Changing a nanobody against an Orn/Lys/Arg decarboxylase domain

The target is an Orn/Lys/Arg decarboxylase C-terminal domain-containing protein, possibly just one domain of it.

Target sequence: MFSPSGVLERRLQSGTYNLPDIPPIRMNPRDAFLAATESVRFKDSAGRICAEVITPYPPGIPVISPGEEITPAVVAYLDLEKKAGVRMQGPYDSELRTIRVVK

Starting nanobody: QVQLVESGGGLVQAEGSLRLSCLVSGDIEDVYLLGWYRQAPGKQREFVARITSSGNIRYADSVRGRFTISKDNSKKTLYLQMGSLQPEDTAVYYCRLEALFDYWGQGTQVTVSS

This is the structural model for those sequences.
């Protein structure tokens, strides 16, 4: 069965580093940061409200921040970055196997 | 390429029930959001309900307790069970798949008579 994730990987590997669209804001960032939160597996996080700032380094630009909804595009992008060995600034789990989300 | 086909809409009396289906064809990523939106005449399209690839569910406040979203992965079908229908639920209901790309179905009309 053909997997659309292979299409994304080929596009990124061709030297095009397209950031995903800015995730929608669902909650005031301060409130999301201070809310009751939980860790979920990163691949299960789509649709949840993020409780962390996650910044790949390089380039040092946040991809997602507290209060924003984690989108499938963000999950795909960050998964490729972490498999490429890119350092992640911000998450409690520095390997981003899990991510903190608002309950 | 992905296609979404809604079915199950129709005319129903107030307090009645309907079940909408959305058949998803094509290959999609294993991380996605599947949901229902609706648009009444002269109004903006609004969120109704959504289920994630991991099974997390969210409802709009206006339908919580009356509508139930579910999916059947083996049939590649999203469902919306609508109960206690009111005239205010009259709208075109759209299936949406949010994955690497954003896909919409053509919509199915639901009309609730008083």
């Amino acid at each position: 069965m053909f997997s659309p994730s292979g299409v994304l990987e080929r596009r990124l590997q061709s030297g095009t580093y397209n950031l995903p669209d800015i995730p929608p804001i669902r909650m005031n960032p301060r409130d999301a940061f201070l809310a009751a939160t939980e860790s979920v597996r990163f691949k299960d996080s789509a649709g949840r409200i993020c409780a962390e700032v996650i910044t790949p380094y390089p380039p040092g630009i946040p991809v997602i921040s507290p209060g924003e909804e984690i989108t499938p595009a963000v999950v795909a992008y960050l998964d490729l970055e972490k498999k490429a060995g890119v350092r992640m600034q911000g998450p409690y789990d520095s390997e981003l196997r899990t991510i903190r989300v608002v309950k | 390429q992905v296609q979404l086909v809604e079915s199950g809409g129709g005319l129903v009396q107030a307090e009645g029930s309907l079940r909408l289906s959305c058949l998803v064809s094509g290959d999609i990523e294993d991380v996605y959001l599947l949901g229902w939106y609706r648009q009444a005449p002269g109004k903006q399209r609004e969120f109704v309900a959504r289920i994630t690839s991991s099974g997390n569910i969210r409802y709009a406040d206006s339908v919580r307790g009356r509508f139930t979203i579910s999916k059947d992965n083996s049939k590649k079908t999203l469902y919306l069970q609508m109960g206690s229908l009111q005239p205010e639920d009259t709208a075109v209901y759209y299936c949406r798949l949010e994955a690497l790309f954003d896909y919409w179905g053509q919509g199915t009309q639901v009309t609730v008579s008083s």

The target's site spans a helical patch (Pro72, Ala73, Val75, Ala76), strand residues (Gly47, Arg48, Glu69) and loop residues (Arg26, Lys43, Asp44, Ala46, Thr71). Numbering runs sequentially along each chain, not by an antibody scheme. All structures and binding outcomes here are computed, and none has been measured.

Each round alters the running best, initially the starting nanobody. Changed residues always belong to the binder, and the residues they contact belong to the target.

Would ordering Arg50 to Trp, Leu100 to Phe and Phe101 to Trp give us a better binder? No, a far worse one is predicted, with no reliable pose. Arg50 in CDR2 had hydrogen-bonded to the target's Gly47 backbone, while the two CDR3 residues had no steady contact. Losing that bond may contribute.

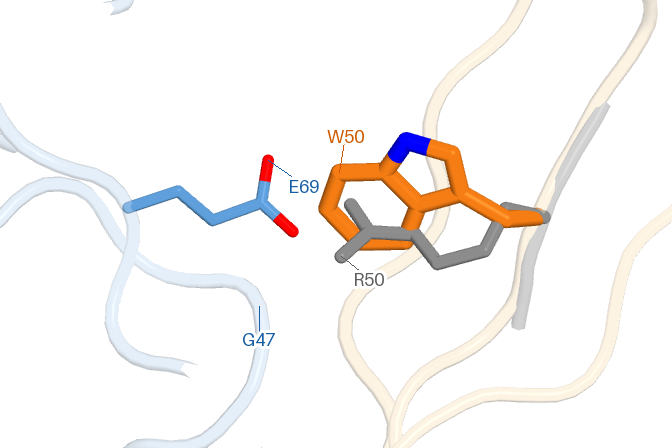
Arg50 to Trp, overlaid on the earlier pose near Gly47 and Glu69, with the old side chain gray, the new one orange and target residues blue. Dashes in these pictures mark polar contacts in a single prediction; the text counts only contacts that most of the models share.

Could Asp30 to Gln, Leu100 to Phe and Phe101 to Asp cost the binder some grip? Yes, the predicted grip loosens greatly, and the model cannot place the binder with confidence. Neither Asp30 in CDR1 nor the CDR3 pair had touched the target consistently, so contacts do not explain this.

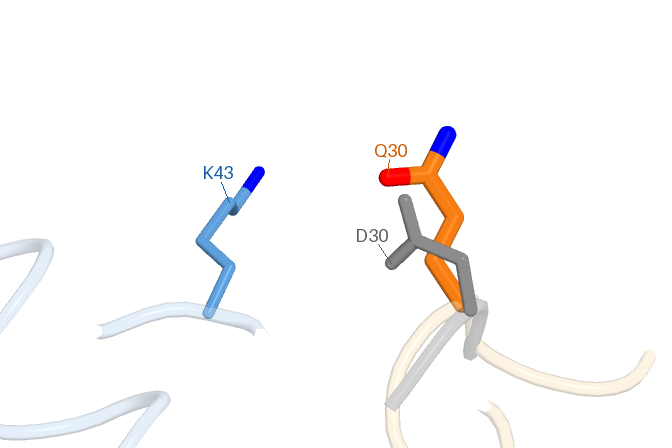
Asp30 to Gln, overlaid on the earlier pose near the target's Lys43.

Weaker or stronger: the binder with Asp27 to Arg and Val31 to Arg? Much weaker, by prediction, and its position is uncertain. Both sit in CDR1, where Asp27 had no lasting contact but Val31 rested against the target's Pro72 and Val75. A long, charged side chain plausibly suits that nonpolar patch poorly.

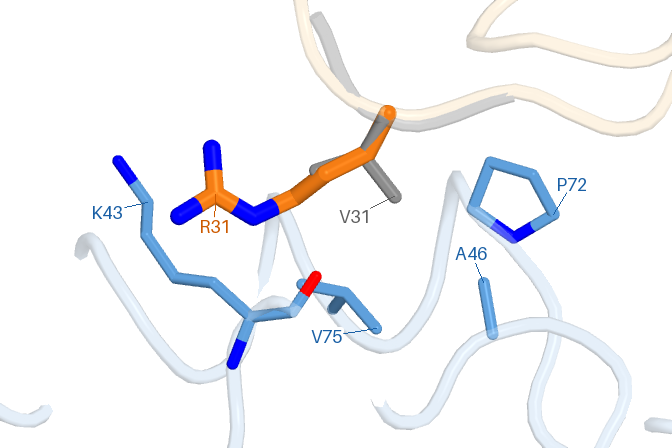
Val31 to Arg, overlaid on the earlier pose near Lys43, Pro72 and Val75.

How do Asp27 to Tyr, Tyr32 to Asn and Leu100 to Tyr change affinity? They probably lower it sharply, according to the model, which finds no convincing pose. Only Tyr32 in CDR1 had reached the target, grazing Pro72, so the cause is unclear.

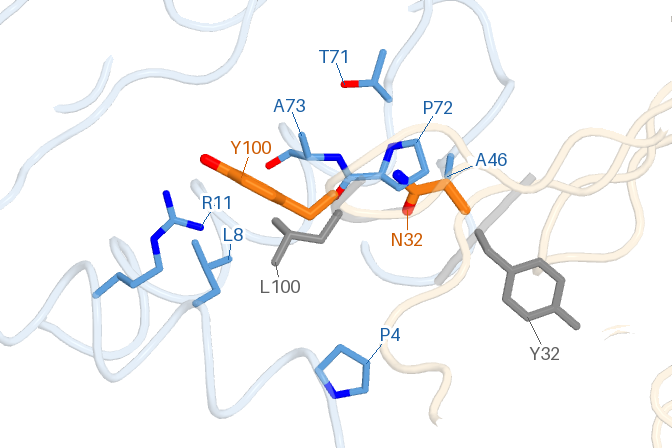
Leu100 to Tyr and Tyr32 to Asn, overlaid on the earlier pose near Pro4, Leu8 and Pro72.

Are Asp27 to Tyr and Arg58 to Gly likely to harm binding? Yes, severe harm is predicted, with no dependable pose. Arg58 in CDR2, although close to the target's positive Arg26, had formed a salt bridge with Glu69 and a hydrogen bond to the Gly47 backbone. Glycine has no side chain to replace these, though the change at 27 may also matter.

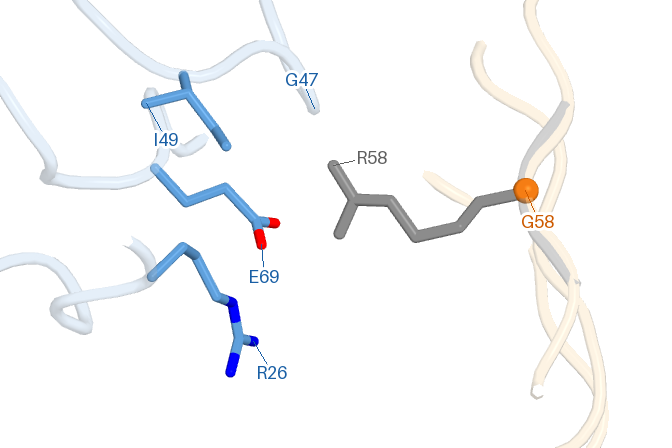
Arg58 to Gly, overlaid on the earlier pose near Arg26, Gly47 and Glu69.

Do Ser54 to Thr and Phe101 to Arg cost us anything? Yes, much of the predicted binding is lost. Ser54 in CDR2 had lain against the target's Asp44 and hydrogen-bonded to its backbone. The binder now shifts, and Thr54 bonds to the Ala84 backbone instead, apparently a poor trade. Position 101 still finds no regular partner.

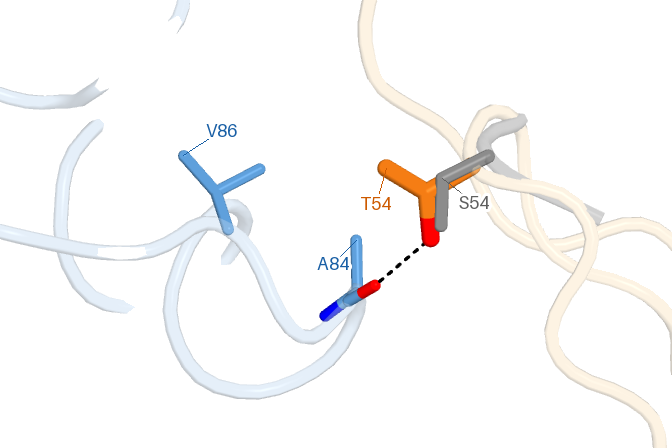
Ser54 to Thr near Ala84 and Val86, with the old binder overlaid on the new pose.

Would Ser54 to Arg and Ala99 to Phe be worth ordering? No, the computed binder is far worse and has no clear placement. Ser54 had sat against the target's Asp44, and Ala99 in CDR3 had brushed Pro72 and Ala73. Both replacements are much larger, so crowding is one possibility.

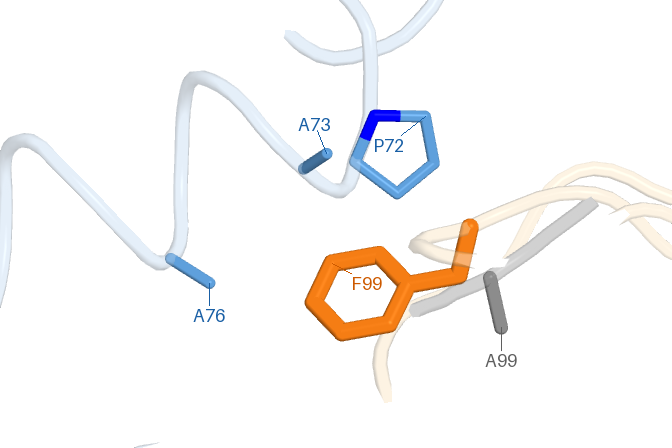
Ala99 to Phe, overlaid on the earlier pose near Pro72, Ala73 and Ala76.

Could Tyr32 to Asp, Leu33 to His and Ser54 to Arg loosen the grip? Yes, drastically in the prediction, leaving no trustworthy pose. Leu33 in CDR1 had nestled against the target's Ala46 and Pro72, which offer polar histidine little. The contacts of Tyr32 with Pro72 and Ser54 with Asp44 are disturbed too, so blame cannot be assigned.

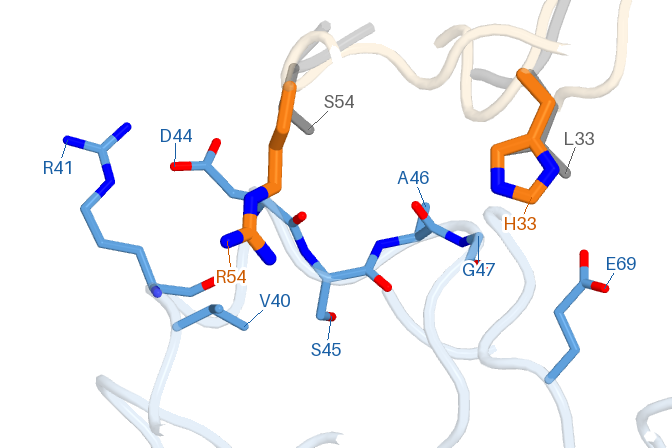
Leu33 to His and Ser54 to Arg, overlaid on the earlier pose near Asp44, Ala46 and Gly47.

Weaker or stronger with Val31 to Asp and Leu100 to Phe? Far weaker is the prediction, with the pose unresolved. Of the two, only Val31 had held the target steadily, at Pro72 and Val75. Both charges have now fared badly at 31, suggesting a nonpolar preference, though neither was tried alone.

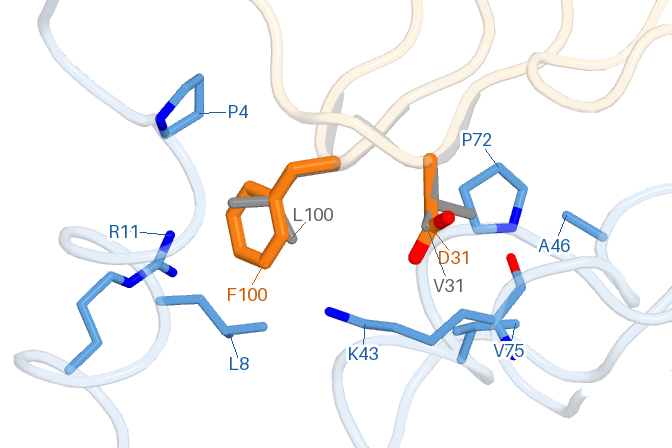
Val31 to Asp and Leu100 to Phe, overlaid on the earlier pose near Leu8, Pro72 and Val75.

What do Glu98 to Val and Leu100 to Ile do to affinity? They are predicted to lower it greatly, and no firm pose emerges. Glu98 in CDR3 had leaned on the target's Pro72 despite lying near the negative Glu69, while Leu100 had no stable contact. Removing the like charge brings no evident benefit, perhaps because the packing matters more.

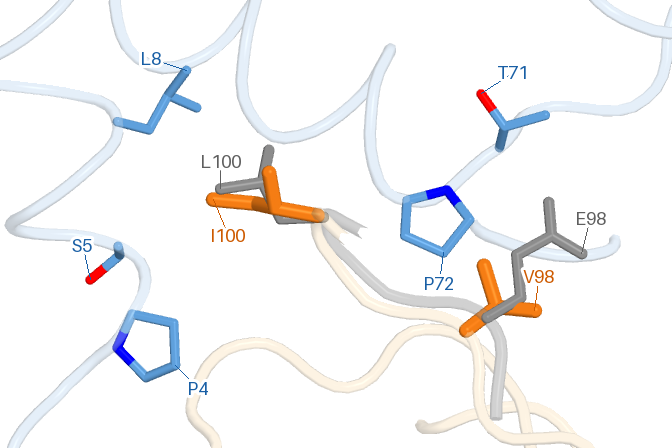
Glu98 to Val and Leu100 to Ile, overlaid on the earlier pose near Leu8, Thr71 and Pro72.

Are Glu29 to Gln, Leu100 to Arg and Phe101 to Trp likely to be harmful? Yes, predicted binding falls. Arg100 gains a contact with the target's Tyr17, while positions 29, in CDR1, and 101 remain without steady partners. These contacts do not account for the decline.

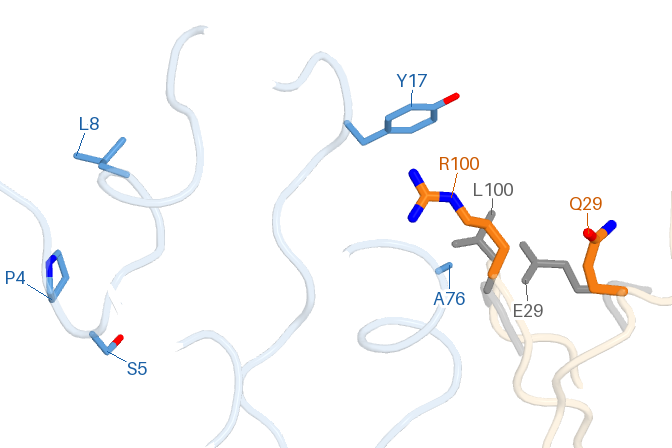
Leu100 to Arg and Glu29 to Gln, with the target's Leu8, Tyr17 and Ala76.

Do Glu29 to Lys, Ser54 to Ala and Glu98 to Asn cost us binding? Yes, the computed loss is large and the placement unreliable. Glu29 had no steady partner, but Ser54 had bonded to the target's Asp44 backbone and Glu98 had touched Pro72. Any of the changes could be responsible.

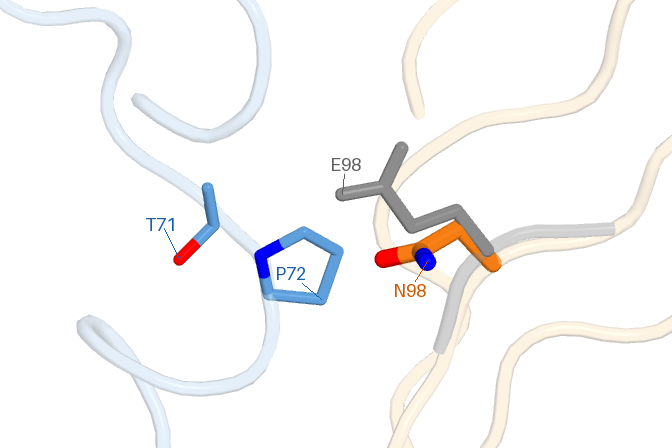
Glu98 to Asn, overlaid on the earlier pose near Thr71 and Pro72.

Would ordering Ser54 to Ala and Asn56 to Arg give us a better binder? Yes, a better one is predicted, and this becomes the running best. Ala54 stays against the target's Asp44, so the serine's hydrogen bond seems dispensable here. Arg56 in CDR2 lies against Arg48 as asparagine did, despite their like charges. The salt bridge to Glu69 passes from the binder's Arg58 to Arg50, which stops packing against Gly47. That rearrangement may contribute to the gain.

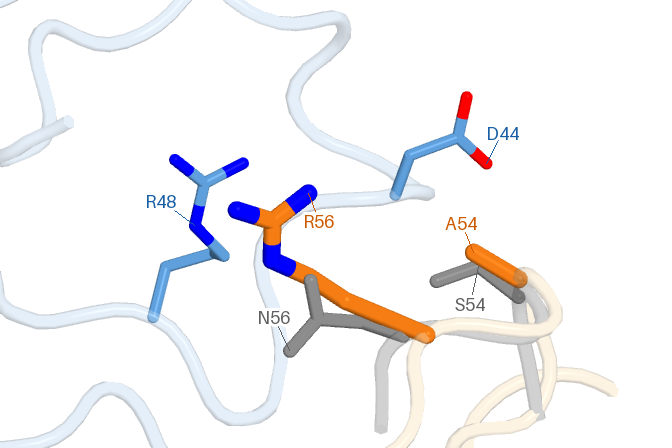
Asn56 to Arg and Ser54 to Ala, with the target's Asp44 and Arg48.

Could Leu33 to Ile, Arg56 to Trp and Phe101 to Tyr cost some grip? No, the predicted grip tightens, and all three are carried forward. The pose shifts, with Ile33 keeping leucine's contacts with the target's Ala46 and Pro72. Trp56 covers Arg48 and hydrogen-bonds to the Asp44 backbone. An aromatic ring can stack with arginine without repelling it, which may help. Phe101, which in the running best had come to touch Pro4 and Val7, gives way to a tyrosine that hydrogen-bonds to Asn18.

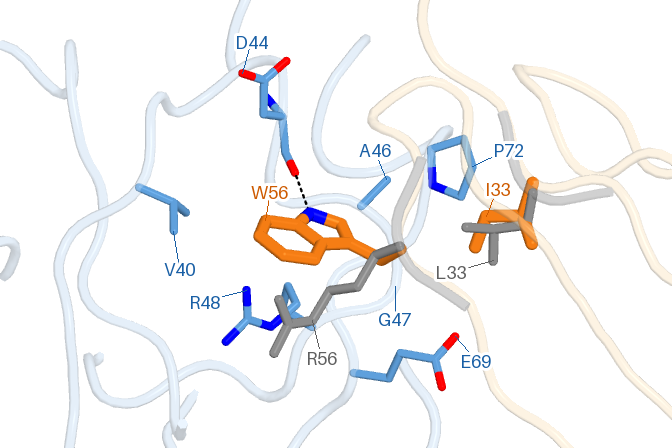
Leu33 to Ile and Arg56 to Trp, with the target's Asp44, Ala46, Arg48 and Pro72.

Weaker or stronger with Ile33 to Asn, Arg50 to Met and Ala99 to Val? Much weaker, the model predicts, and the binder moves. Asn33 still meets the target's Pro72 and hydrogen-bonds to Glu69, but leaves Ala46. Met50 touches Gly47 yet loses arginine's backbone bond and its salt bridge to Glu69, a plausible source of the damage. Val99, like alanine, only skims Pro72 and Ala73.

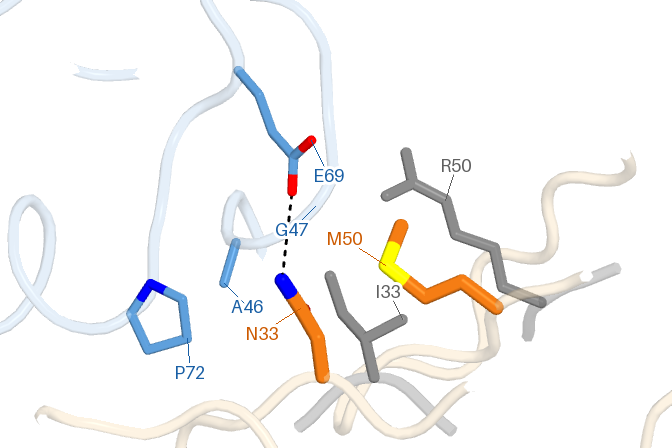
Ile33 to Asn and Arg50 to Met, with the target's Ala46, Gly47, Glu69 and Pro72.

How do Arg58 to Glu, Leu100 to Ile and Tyr101 to Val change affinity? They probably raise it, by prediction, and all three are kept. Arg58 had faced the target's Arg26, and Glu58 turns that likely repulsion into a salt bridge. Ile100 settles against Ala76, which leucine had only grazed. Val101 gives up the bond to Asn18, Trp56 its bond to Asp44, and Val31 a contact with Lys43. The charge reversal is a tempting explanation, but it is not isolated.

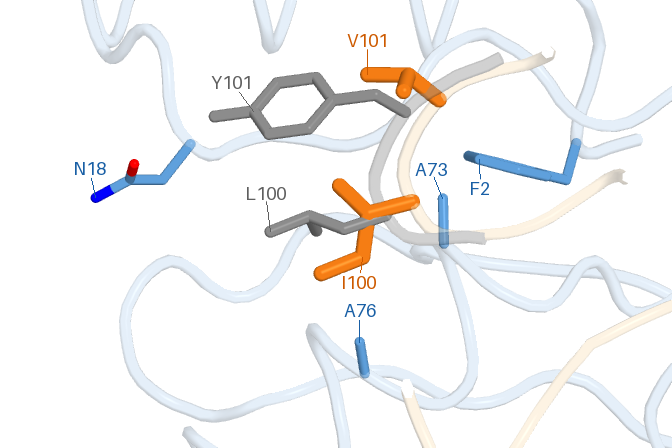
Leu100 to Ile and Tyr101 to Val, with the target's Asn18, Ala73 and Ala76.

This design is the overall best, with a confidently modelled interface and predicted binding far better than at the start. It carries Leu33 to Ile, Ser54 to Ala, Asn56 to Trp, Arg58 to Glu, Leu100 to Ile and Phe101 to Val.

Final sequence: QVQLVESGGGLVQAEGSLRLSCLVSGDIEDVYILGWYRQAPGKQREFVARITSAGWIEYADSVRGRFTISKDNSKKTLYLQMGSLQPEDTAVYYCRLEAIVDYWGQGTQVTVSS

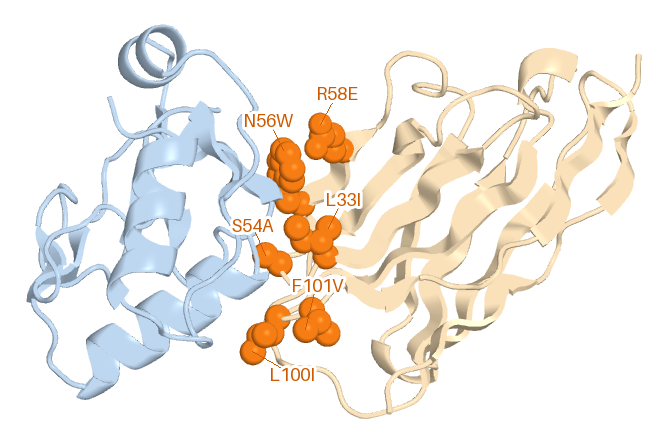
The final complex, with the target pale blue, the binder pale orange and side chains that differ from the start as orange spheres.

The predictions favor aliphatic binder residues around the target's helical patch: Val31 on Pro72 and Val75, Ile33 on Ala46, Gly47 and Pro72, and Ile100 on Ala76, with Glu98 also against Pro72. In CDR2 they favor Arg50 for Glu69 and the Gly47 backbone, a small residue at 54 beside Asp44, an aromatic at 56 over Arg48, and an acid at 58 facing Arg26.

They discourage charge at 31, polar residues at 33, larger residues at 54 and 99, aromatics at 100, and replacing Arg50 or Glu98. All these lessons come from combined changes, and context matters: Ala54 and Ile100 each appear in both a losing design and an improved one.